Designing an antibody Fv against a bacterial monooxygenase

The target is a bacterial antibiotic biosynthesis monooxygenase: MIARIWRGAVRAADADAYVAYIEETGLREYRDTPGNRGAWLLRRMAGDRCEIVTLSHWDSLDSIRAFAGDDVERAVYYPEDERFLIEHDDVVTHWEIFE

The starting Fv, numbered sequentially along each chain, is: VH: EVQLVQSGAEVKKPGSSVKVSCKASGYTFTFFSMHWVRQAPGQGLEWIGEIYPQYGETKYNQKFKDRATLTVDKSTSTAYMELSSLRSEDTAVYYCARGTANLVVKILDVWGQGTLVTVSS VL: DIQMTQSPSSVSASVGDRVTITCKASQSSKYPVAWYQQKPGKSPKLLIYKYNVLGSGVPSRFSDSGSGTDFTLTISSLQPEDFATYFCQQADDNSWTFGGGTKVEIK

Co-folded model of the target and the binder:
């Protein structure tokens, strides 16, 4: 099983609005993709910033290609991300999960 | 449940205009693009344009650019398509359809029931 | 704009048959092709798109394949409810284009 991890940050004032946006858009699309086994948004407030992590579990890299396209290491963006994100990973990491 | 409910059938004379409404429910209206597609009797599907409700930003099929106007009312979660200078060949079923939020995939995942517009003299 | 040439325009087949529909794009796009089903008197319905991602409630007998400019929709075992018209669709950043449609009729 593969974990896909993306990191970014938003302004602390935008934290709740960003969570609501990504929950209905990005996380829903993760969970609706065949081969997805779970998706979560993690956040941590740090002063005037909110750190964001998206974590998702997948059967394989091929399952991720249905969501992310052929270049699985590139981040998938949404129309409002430019408004919210003050920093972000452009390269997404993939990790082998051992249980 | 995501639903798109369109206004009723219309009969118009050549040279007039029509405005079709599409009321969205079951999702956050400003998070997804809205598209308009038409289908003349016995014919295929033809994309008219799209609007992103958050900003009112539009894109049009060049064929319709001078005659079609897409608008939204965010307070009622309603999209509108107006087509002016109607001709008999504009007789078609007009659909609204929701685009996905994902910038990597362009699909229309929810469709309205369609609105028949008949243009006759 | 991308032009989509869909073939055949119609096909007659029996229940249980394998049916294949093709689309050819005039140029490639970074966006995947999608397929729609339309039953008589109904709205189009999203059926399937790149890497066999099925639309809501779509049975697994539907599959798609292809790359670049050549794309295929396959129904592995035709059922009576699959009697419909099918459309391919591609997009670029500024426009959306549908194929001409394929009417699947039961023989």
């Amino acid at each position: 099983m593969i974990a896909r991890i993306w990191r970014g940050a938003v302004r602390a004032a935008d934290a709740d609005a960003y969570v609501a946006y990504i929950e209905e858009t990005g996380l829903r699309e993760y969970r609706d993709t065949p081969g997805n086994r779970g998706a979560w948004l993690l956040r941590r407030m740090a002063g005037d910033r909110c750190e964001i992590v998206t974590l998702s579990h997948w059967d394989s890299l091929d399952s991720i290609r249905a969501f992310a396209g052929d270049d699985v290491e590139r981040a998938v963006y949404y129309p409002e991300d430019e408004r919210f994100l003050i920093e972000h990973d452009d390269v997404v990491t993939h990790w082998e999960i051992f249980e | 449940e995501v639903q798109l409910v369109q206004s009723g059938a219309e009969v118009k004379k050549p040279g007039s205009s029509v405005k079709v409404s599409c009321k969205a429910s079951g999702y956050t209206f400003t998070f997804f693009s809205m598209h308009w597609v038409r289908q003349a009797p016995g014919q295929g599907l033809e994309w008219i344009g799209e609007i992103y409700p958050q900003y009112g930003e539009t894109k049009y099929n060049q064929k319709f650019k001078d005659r079609a106007t897409l608008t939204v009312d965010k307070s009622t979660s309603t999209a509108y398509m107006e087509l002016s200078s109607l001709r008999s060949e504009d007789t078609a079923v007009y659909y609204c359809a929701r685009g996905t939020a994902n910038l990597v995939v362009k699909i229309l995942d929810v469709w309205g029931q369609g609105t028949l517009v008949t243009v006759s003299s | 704009d991308i032009q989509m040439t869909q073939s055949p325009s119609s096909v007659s087949a029996s229940v249980g048959d394998r049916v294949t529909i093709t689309c050819k794009a005039s140029q490639s796009s970074k966006y995947p092709v999608a397929w729609y089903q339309q039953k008589p008197g109904k709205s189009p319905k999203l059926l399937i798109y790149k890497y066999n991602v099925l639309g809501s409630g779509v049975p697994s007998r539907f599959s798609d394949s292809g790359s670049g400019t050549d794309f295929t929709l396959t129904i592995s075992s035709l059922q009576p409810e699959d009697f419909a018209t099918y459309f391919c669709q591609q997009a670029d950043d500024n426009s959306w284009t549908f194929g001409g449609g394929t009417k699947v009729e039961i023989k």

All structures and binding effects here are computed predictions, not measurements.

Q: How should a mutant with heavy-chain F to I at position 31 and A to V at position 101 rank against the starting design, our baseline?

A: Below it in predicted binding, so both replacements are dropped. Heavy-chain F31 in CDR-H1 rests against target Y21, E24 and T25, and A101 in CDR-H3 against target T25 and Y78. The mutant cannot be placed reliably, and neither replacement can be blamed alone.

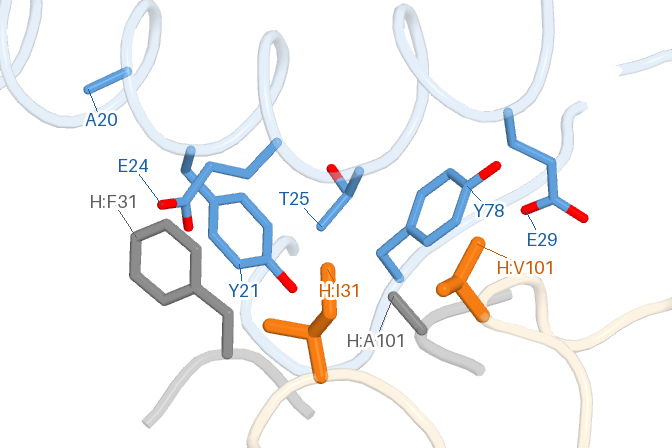
Heavy-chain F to I at position 31 and A to V at position 101, old side chains gray and new orange, with target residues including Y21, E24, T25 and Y78 blue. Dashes in these pictures mark polar contacts in a single prediction; the text goes by what most predictions agree on, which may be fewer bonds.

Q: What's the effect on binding of heavy-chain T to R at position 100?

A: Strongly positive, by prediction, and this becomes the baseline. Both residues only graze target E29 from CDR-H3, though arginine's positive charge may suit that acidic neighbour. Nearby, heavy-chain N102 gains a hydrogen bond to target Y78, while heavy-chain F31 and F32 adjust their packing and A101 loses its own.

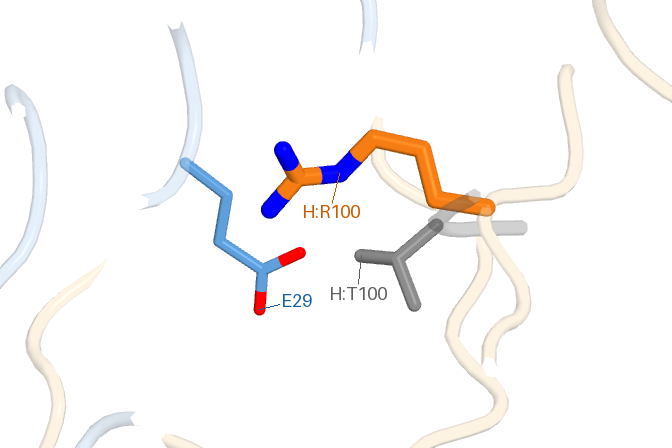
Heavy-chain T to R at position 100, beside target E29.

Q: Would heavy-chain V to Q at position 105 disrupt binding?

A: No, it enhances predicted binding and is carried forward. Valine in CDR-H3 hardly reaches target E29, whereas glutamine hydrogen-bonds to it. A longer, polar side chain is plausibly a better partner for a carboxylate.

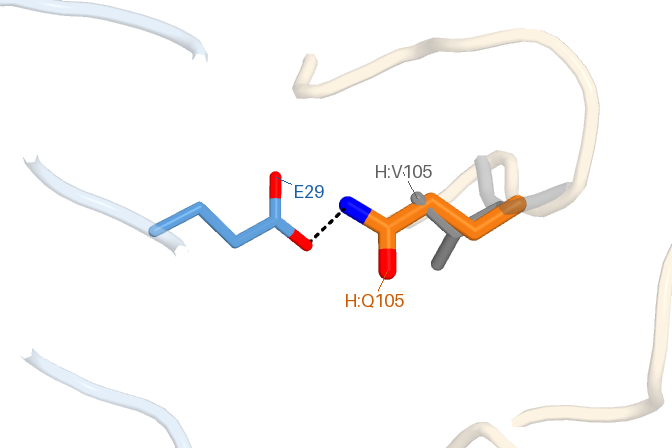
Heavy-chain V to Q at position 105, beside target E29.

Q: Would you expect heavy-chain F to Y at position 31 to loosen the Fv's hold?

A: Yes, the modelled hold loosens greatly, and the baseline stands. Either ring lies against target A20, Y21 and E24. Elsewhere, heavy-chain R100 trades the salt bridge it now has with target E29 for contacts with target Y78, and heavy-chain N102 loses its hydrogen bond to that tyrosine. The cost may therefore be indirect.

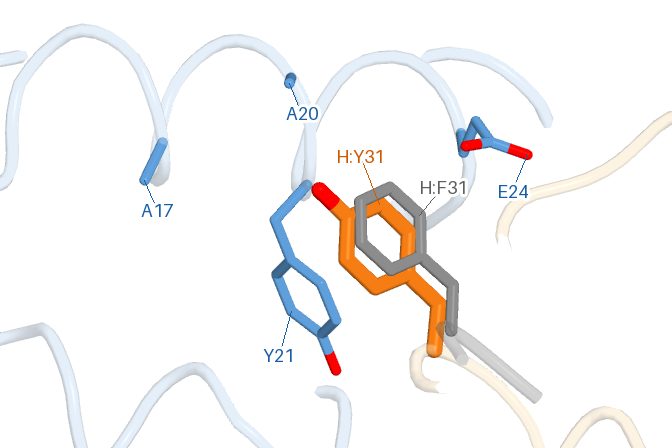
Heavy-chain F to Y at position 31, near target A20, Y21 and E24.

Q: Where should heavy-chain R to Y at position 100 rank against the baseline?

A: Below it in computed binding, so arginine stays. Tyrosine hydrogen-bonds to target E29, Y78 and the T25 backbone, but gives up the salt bridge to E29. Charge seems to be worth more here than the added hydrogen bonds.

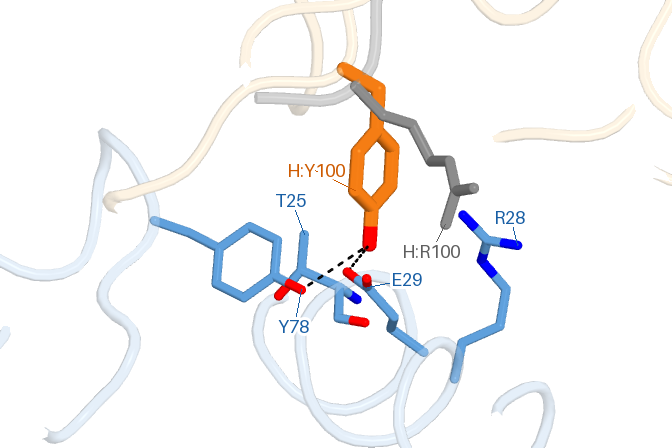
Heavy-chain R to Y at position 100, among target T25, E29 and Y78.

Q: What's the effect of heavy-chain A to V at position 101 alone?

A: Neutral, in the prediction, and alanine is kept. Both side chains just brush target Y78 and P79, so the extra bulk apparently buys nothing. Heavy-chain Y52 loses its hydrogen bond to target E80 without evident cost.

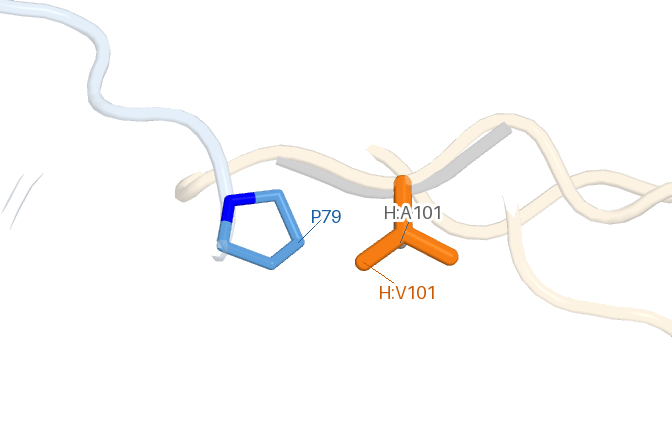
Heavy-chain A to V at position 101, near target P79.

Q: Would heavy-chain Y to N at position 52 disrupt binding?

A: No, predicted binding looks undisturbed, and the baseline is unchanged. Asparagine in CDR-H2 keeps the hydrogen bond to target E80 but lacks the ring's packing, and heavy-chain Y55 loses its own bond to E80. This patch appears forgiving.

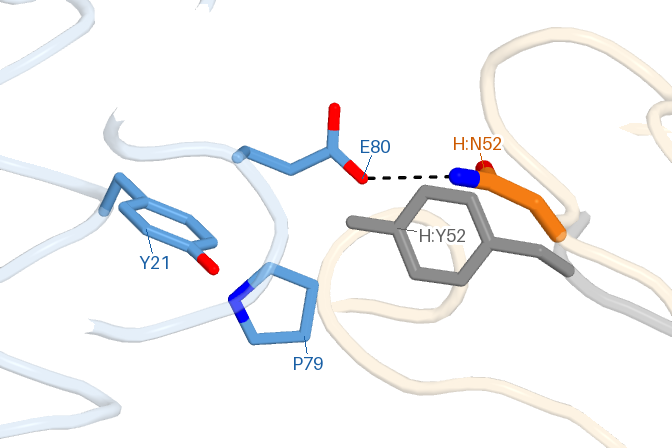
Heavy-chain Y to N at position 52, near target Y21, P79 and E80.

Q: Would you expect heavy-chain F to Y at position 32 to loosen the hold?

A: Yes, it is predicted to loosen, so phenylalanine remains. Both CDR-H1 rings sit against target E24 and T25, and tyrosine adds a hydrogen bond to the E24 backbone. Perhaps that bond does not repay the cost of taking a hydroxyl out of water.

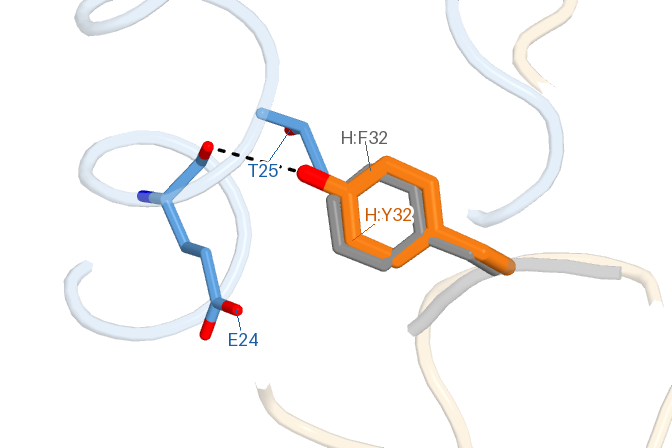
Heavy-chain F to Y at position 32, beside target E24 and T25.

Q: How should heavy-chain V to E at position 104 rank against the baseline?

A: Far below it in predicted binding, and it is discarded. Valine in CDR-H3 makes a nonpolar contact with target V76. Glutamate touches target V76 and A68 and forms a salt bridge with target R74, while heavy-chain L103 shifts from R74 to target Y77. Burying a charge against nonpolar groups probably outweighs the salt bridge.

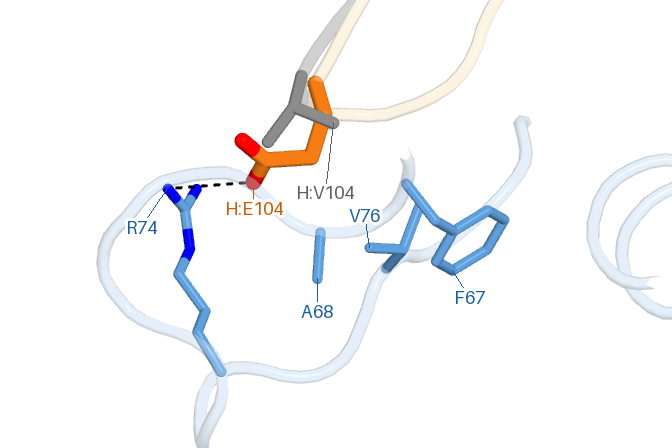
Heavy-chain V to E at position 104, among target A68, R74 and V76.

Q: What's the effect of heavy-chain T to K at position 28?

A: Strongly negative, as computed, so threonine stays. In CDR-H1 it hydrogen-bonds to target E24 through both backbone and side chain. With lysine, no dependable complex emerges, which suggests that an opposite charge cannot substitute for this short-range fit.

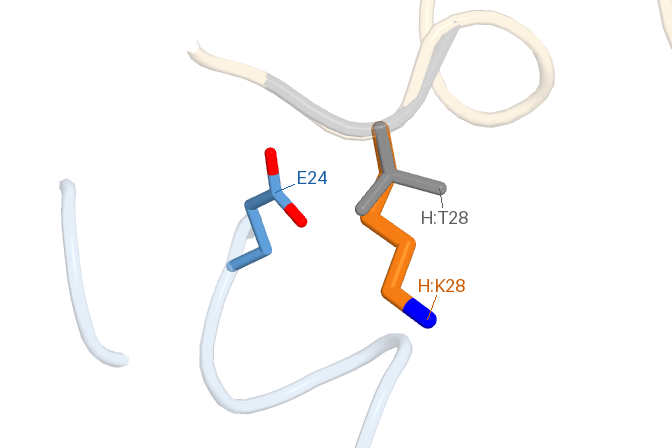
Heavy-chain T to K at position 28, overlaid on the baseline pose beside target E24.

Q: Would light-chain K to P at position 50 disrupt binding?

A: Yes, predicted binding is badly disrupted, and lysine is retained. It hydrogen-bonds from CDR-L2 to the backbone of target F67, whereas proline makes no lasting contact. The bond from heavy-chain Q105 to target E29 also goes. Proline cannot donate a hydrogen bond and may distort the loop.

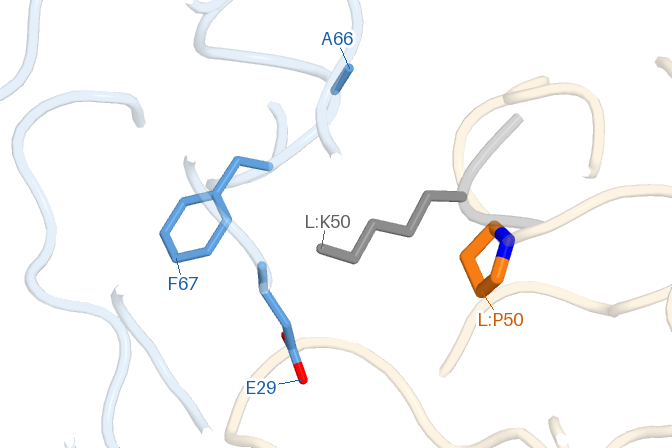
Light-chain K to P at position 50, near target E29, A66 and F67.

Q: Would you expect heavy-chain Y to R at position 27 to loosen the hold?

A: Yes, the modelled hold is much looser, so the baseline stands. Tyrosine only skims target E24, and the mutant's placement is uncertain, so contacts do not explain the loss. The ring may help shape CDR-H1.

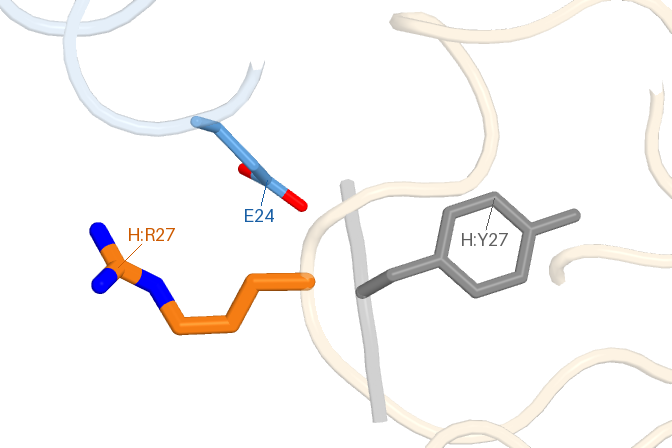
Heavy-chain Y to R at position 27, overlaid on the baseline pose near target E24.

Q: Where should heavy-chain N to L at position 102 rank against the baseline?

A: Far below it in computed binding, and asparagine stays. It nestles against target V76 and Y78 from CDR-H3 and hydrogen-bonds to Y78. Leucine, similar in size but nonpolar, yields no trustworthy pose, suggesting that the amide matters.

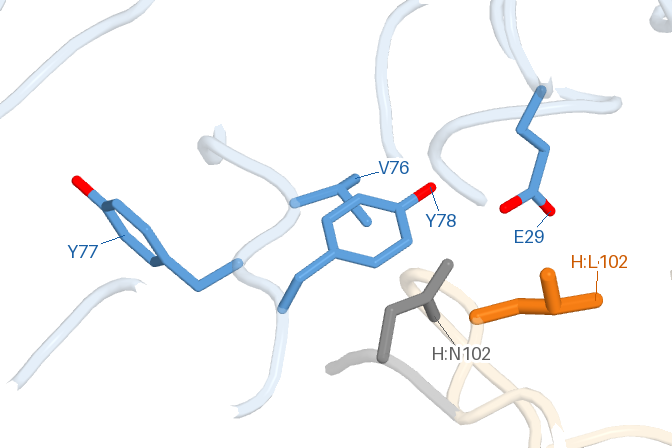
Heavy-chain N to L at position 102, overlaid on the baseline pose near target E29, V76 and Y78.

Q: What's the joint effect of heavy-chain N to V at position 102 and Q to H at position 105?

A: Strongly negative, by prediction, and neither is kept. The amides that bond to target Y78 and E29 are both removed, and the complex becomes uncertain. This fits the leucine result at position 102, though the two replacements cannot be separated.

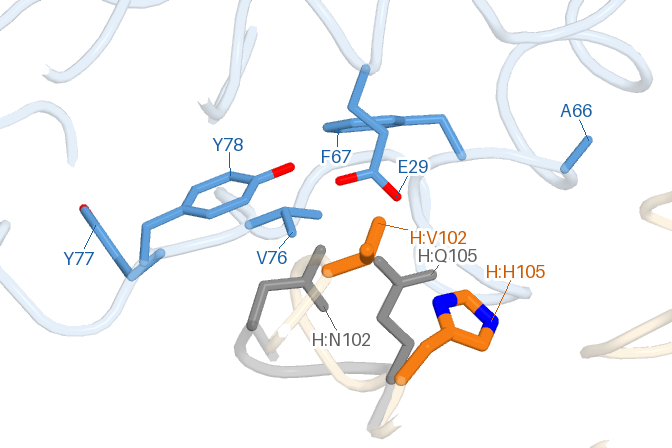
Heavy-chain N to V at position 102 and Q to H at position 105, overlaid on the baseline pose near target E29, A66 and Y78.

Q: Would heavy-chain Y to P at position 52 disrupt binding?

A: No, modelled binding is about the same, and tyrosine remains. Proline has no persistent target contact, and the hydrogen bonds from heavy-chain positions 52 and 55 to target E80 both vanish. Those bonds seem to contribute little.

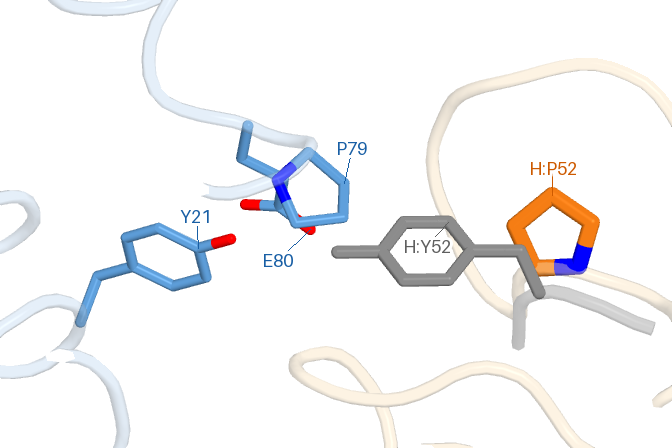
Heavy-chain Y to P at position 52, near target Y21, P79 and E80.

Q: Would you expect heavy-chain T to S at position 28 to loosen the hold?

A: Yes, the predicted hold loosens, so serine is dropped. Both hydrogen bonds to target E24 survive, leaving the loss unexplained by contacts. Threonine's methyl group may help orient the hydroxyl.

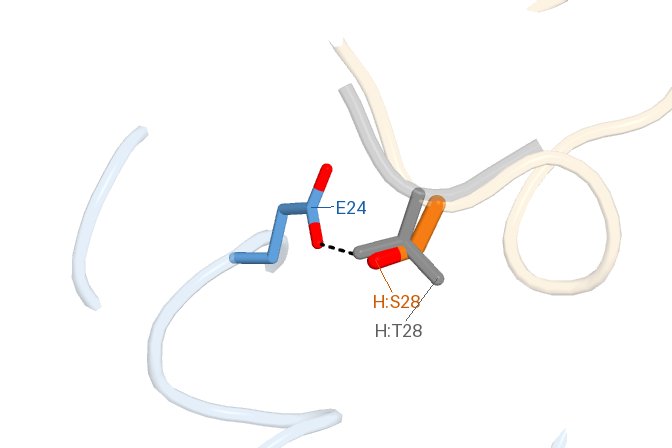
Heavy-chain T to S at position 28, beside target E24.

Q: How should heavy-chain S to Y at position 33 rank against the baseline?

A: Above it in predicted binding, making a new baseline. Serine in CDR-H1 has no stable contact, but tyrosine reaches target P79, and heavy-chain Y52 now packs there too. Aromatic rings sit well against proline, which may explain the gain.

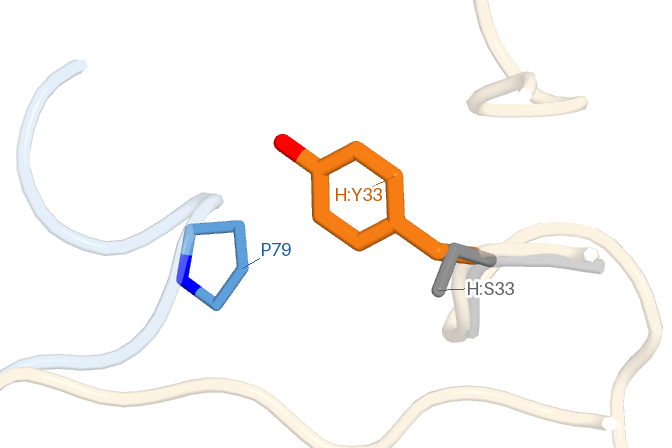
Heavy-chain S to Y at position 33, beside target P79.

Q: What's the joint effect of heavy-chain F to Y at position 31 and D to L at position 109?

A: Positive, as computed, and both are kept. The ring at position 31 still meets target Y21 and E24 but exchanges A20 for T25. Position 109 in CDR-H3 has no regular target contact before or after. Heavy-chain R100 moves its salt bridge from target E29 to D32, and heavy-chain A101 gains packing with target T25 and a backbone hydrogen bond to E29. Heavy-chain N102 loses its bond to target Y78. Tyrosine at position 31 fares much worse alone on an earlier baseline, so context seems to matter, but neither replacement can take sole credit.

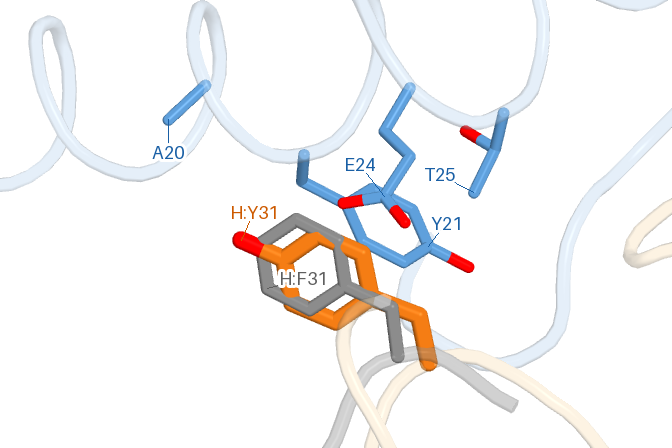
Heavy-chain F to Y at position 31, near target A20, Y21, E24 and T25.

This last mutant is the best overall and is predicted to bind far better than the start. It carries heavy-chain Y31, Y33, R100, Q105 and L109: VH: EVQLVQSGAEVKKPGSSVKVSCKASGYTFTYFYMHWVRQAPGQGLEWIGEIYPQYGETKYNQKFKDRATLTVDKSTSTAYMELSSLRSEDTAVYYCARGRANLVQKILLVWGQGTLVTVSS VL: DIQMTQSPSSVSASVGDRVTITCKASQSSKYPVAWYQQKPGKSPKLLIYKYNVLGSGVPSRFSDSGSGTDFTLTISSLQPEDFATYFCQQADDNSWTFGGGTKVEIK

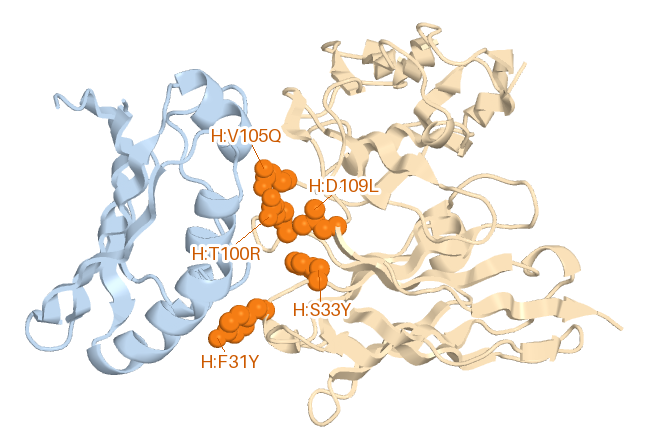
The final complex, with the target pale blue, the Fv pale orange and side chains that differ from the start as orange spheres.

What does this target want from a binder? The predictions favor a heavy-chain CDR-H3 with positive R100 near target E29 and D32, and hydrogen-bonding amides at N102 and Q105. They favor nonpolar heavy-chain V104 against target V76, beside heavy-chain L103, whose backbone pairs with target Y77. In heavy-chain CDR-H1 they favor T28 and F32 against target E24, Y33 against target P79, and an aromatic ring at position 31, with the better choice depending on context. Heavy-chain position 52 is tolerant.

The predictions argue against glutamate at heavy-chain position 104, nonpolar side chains at 102, long basic ones at 27 or 28, and proline at light-chain position 50. An extra hydrogen bond or salt bridge does not by itself ensure better predicted binding.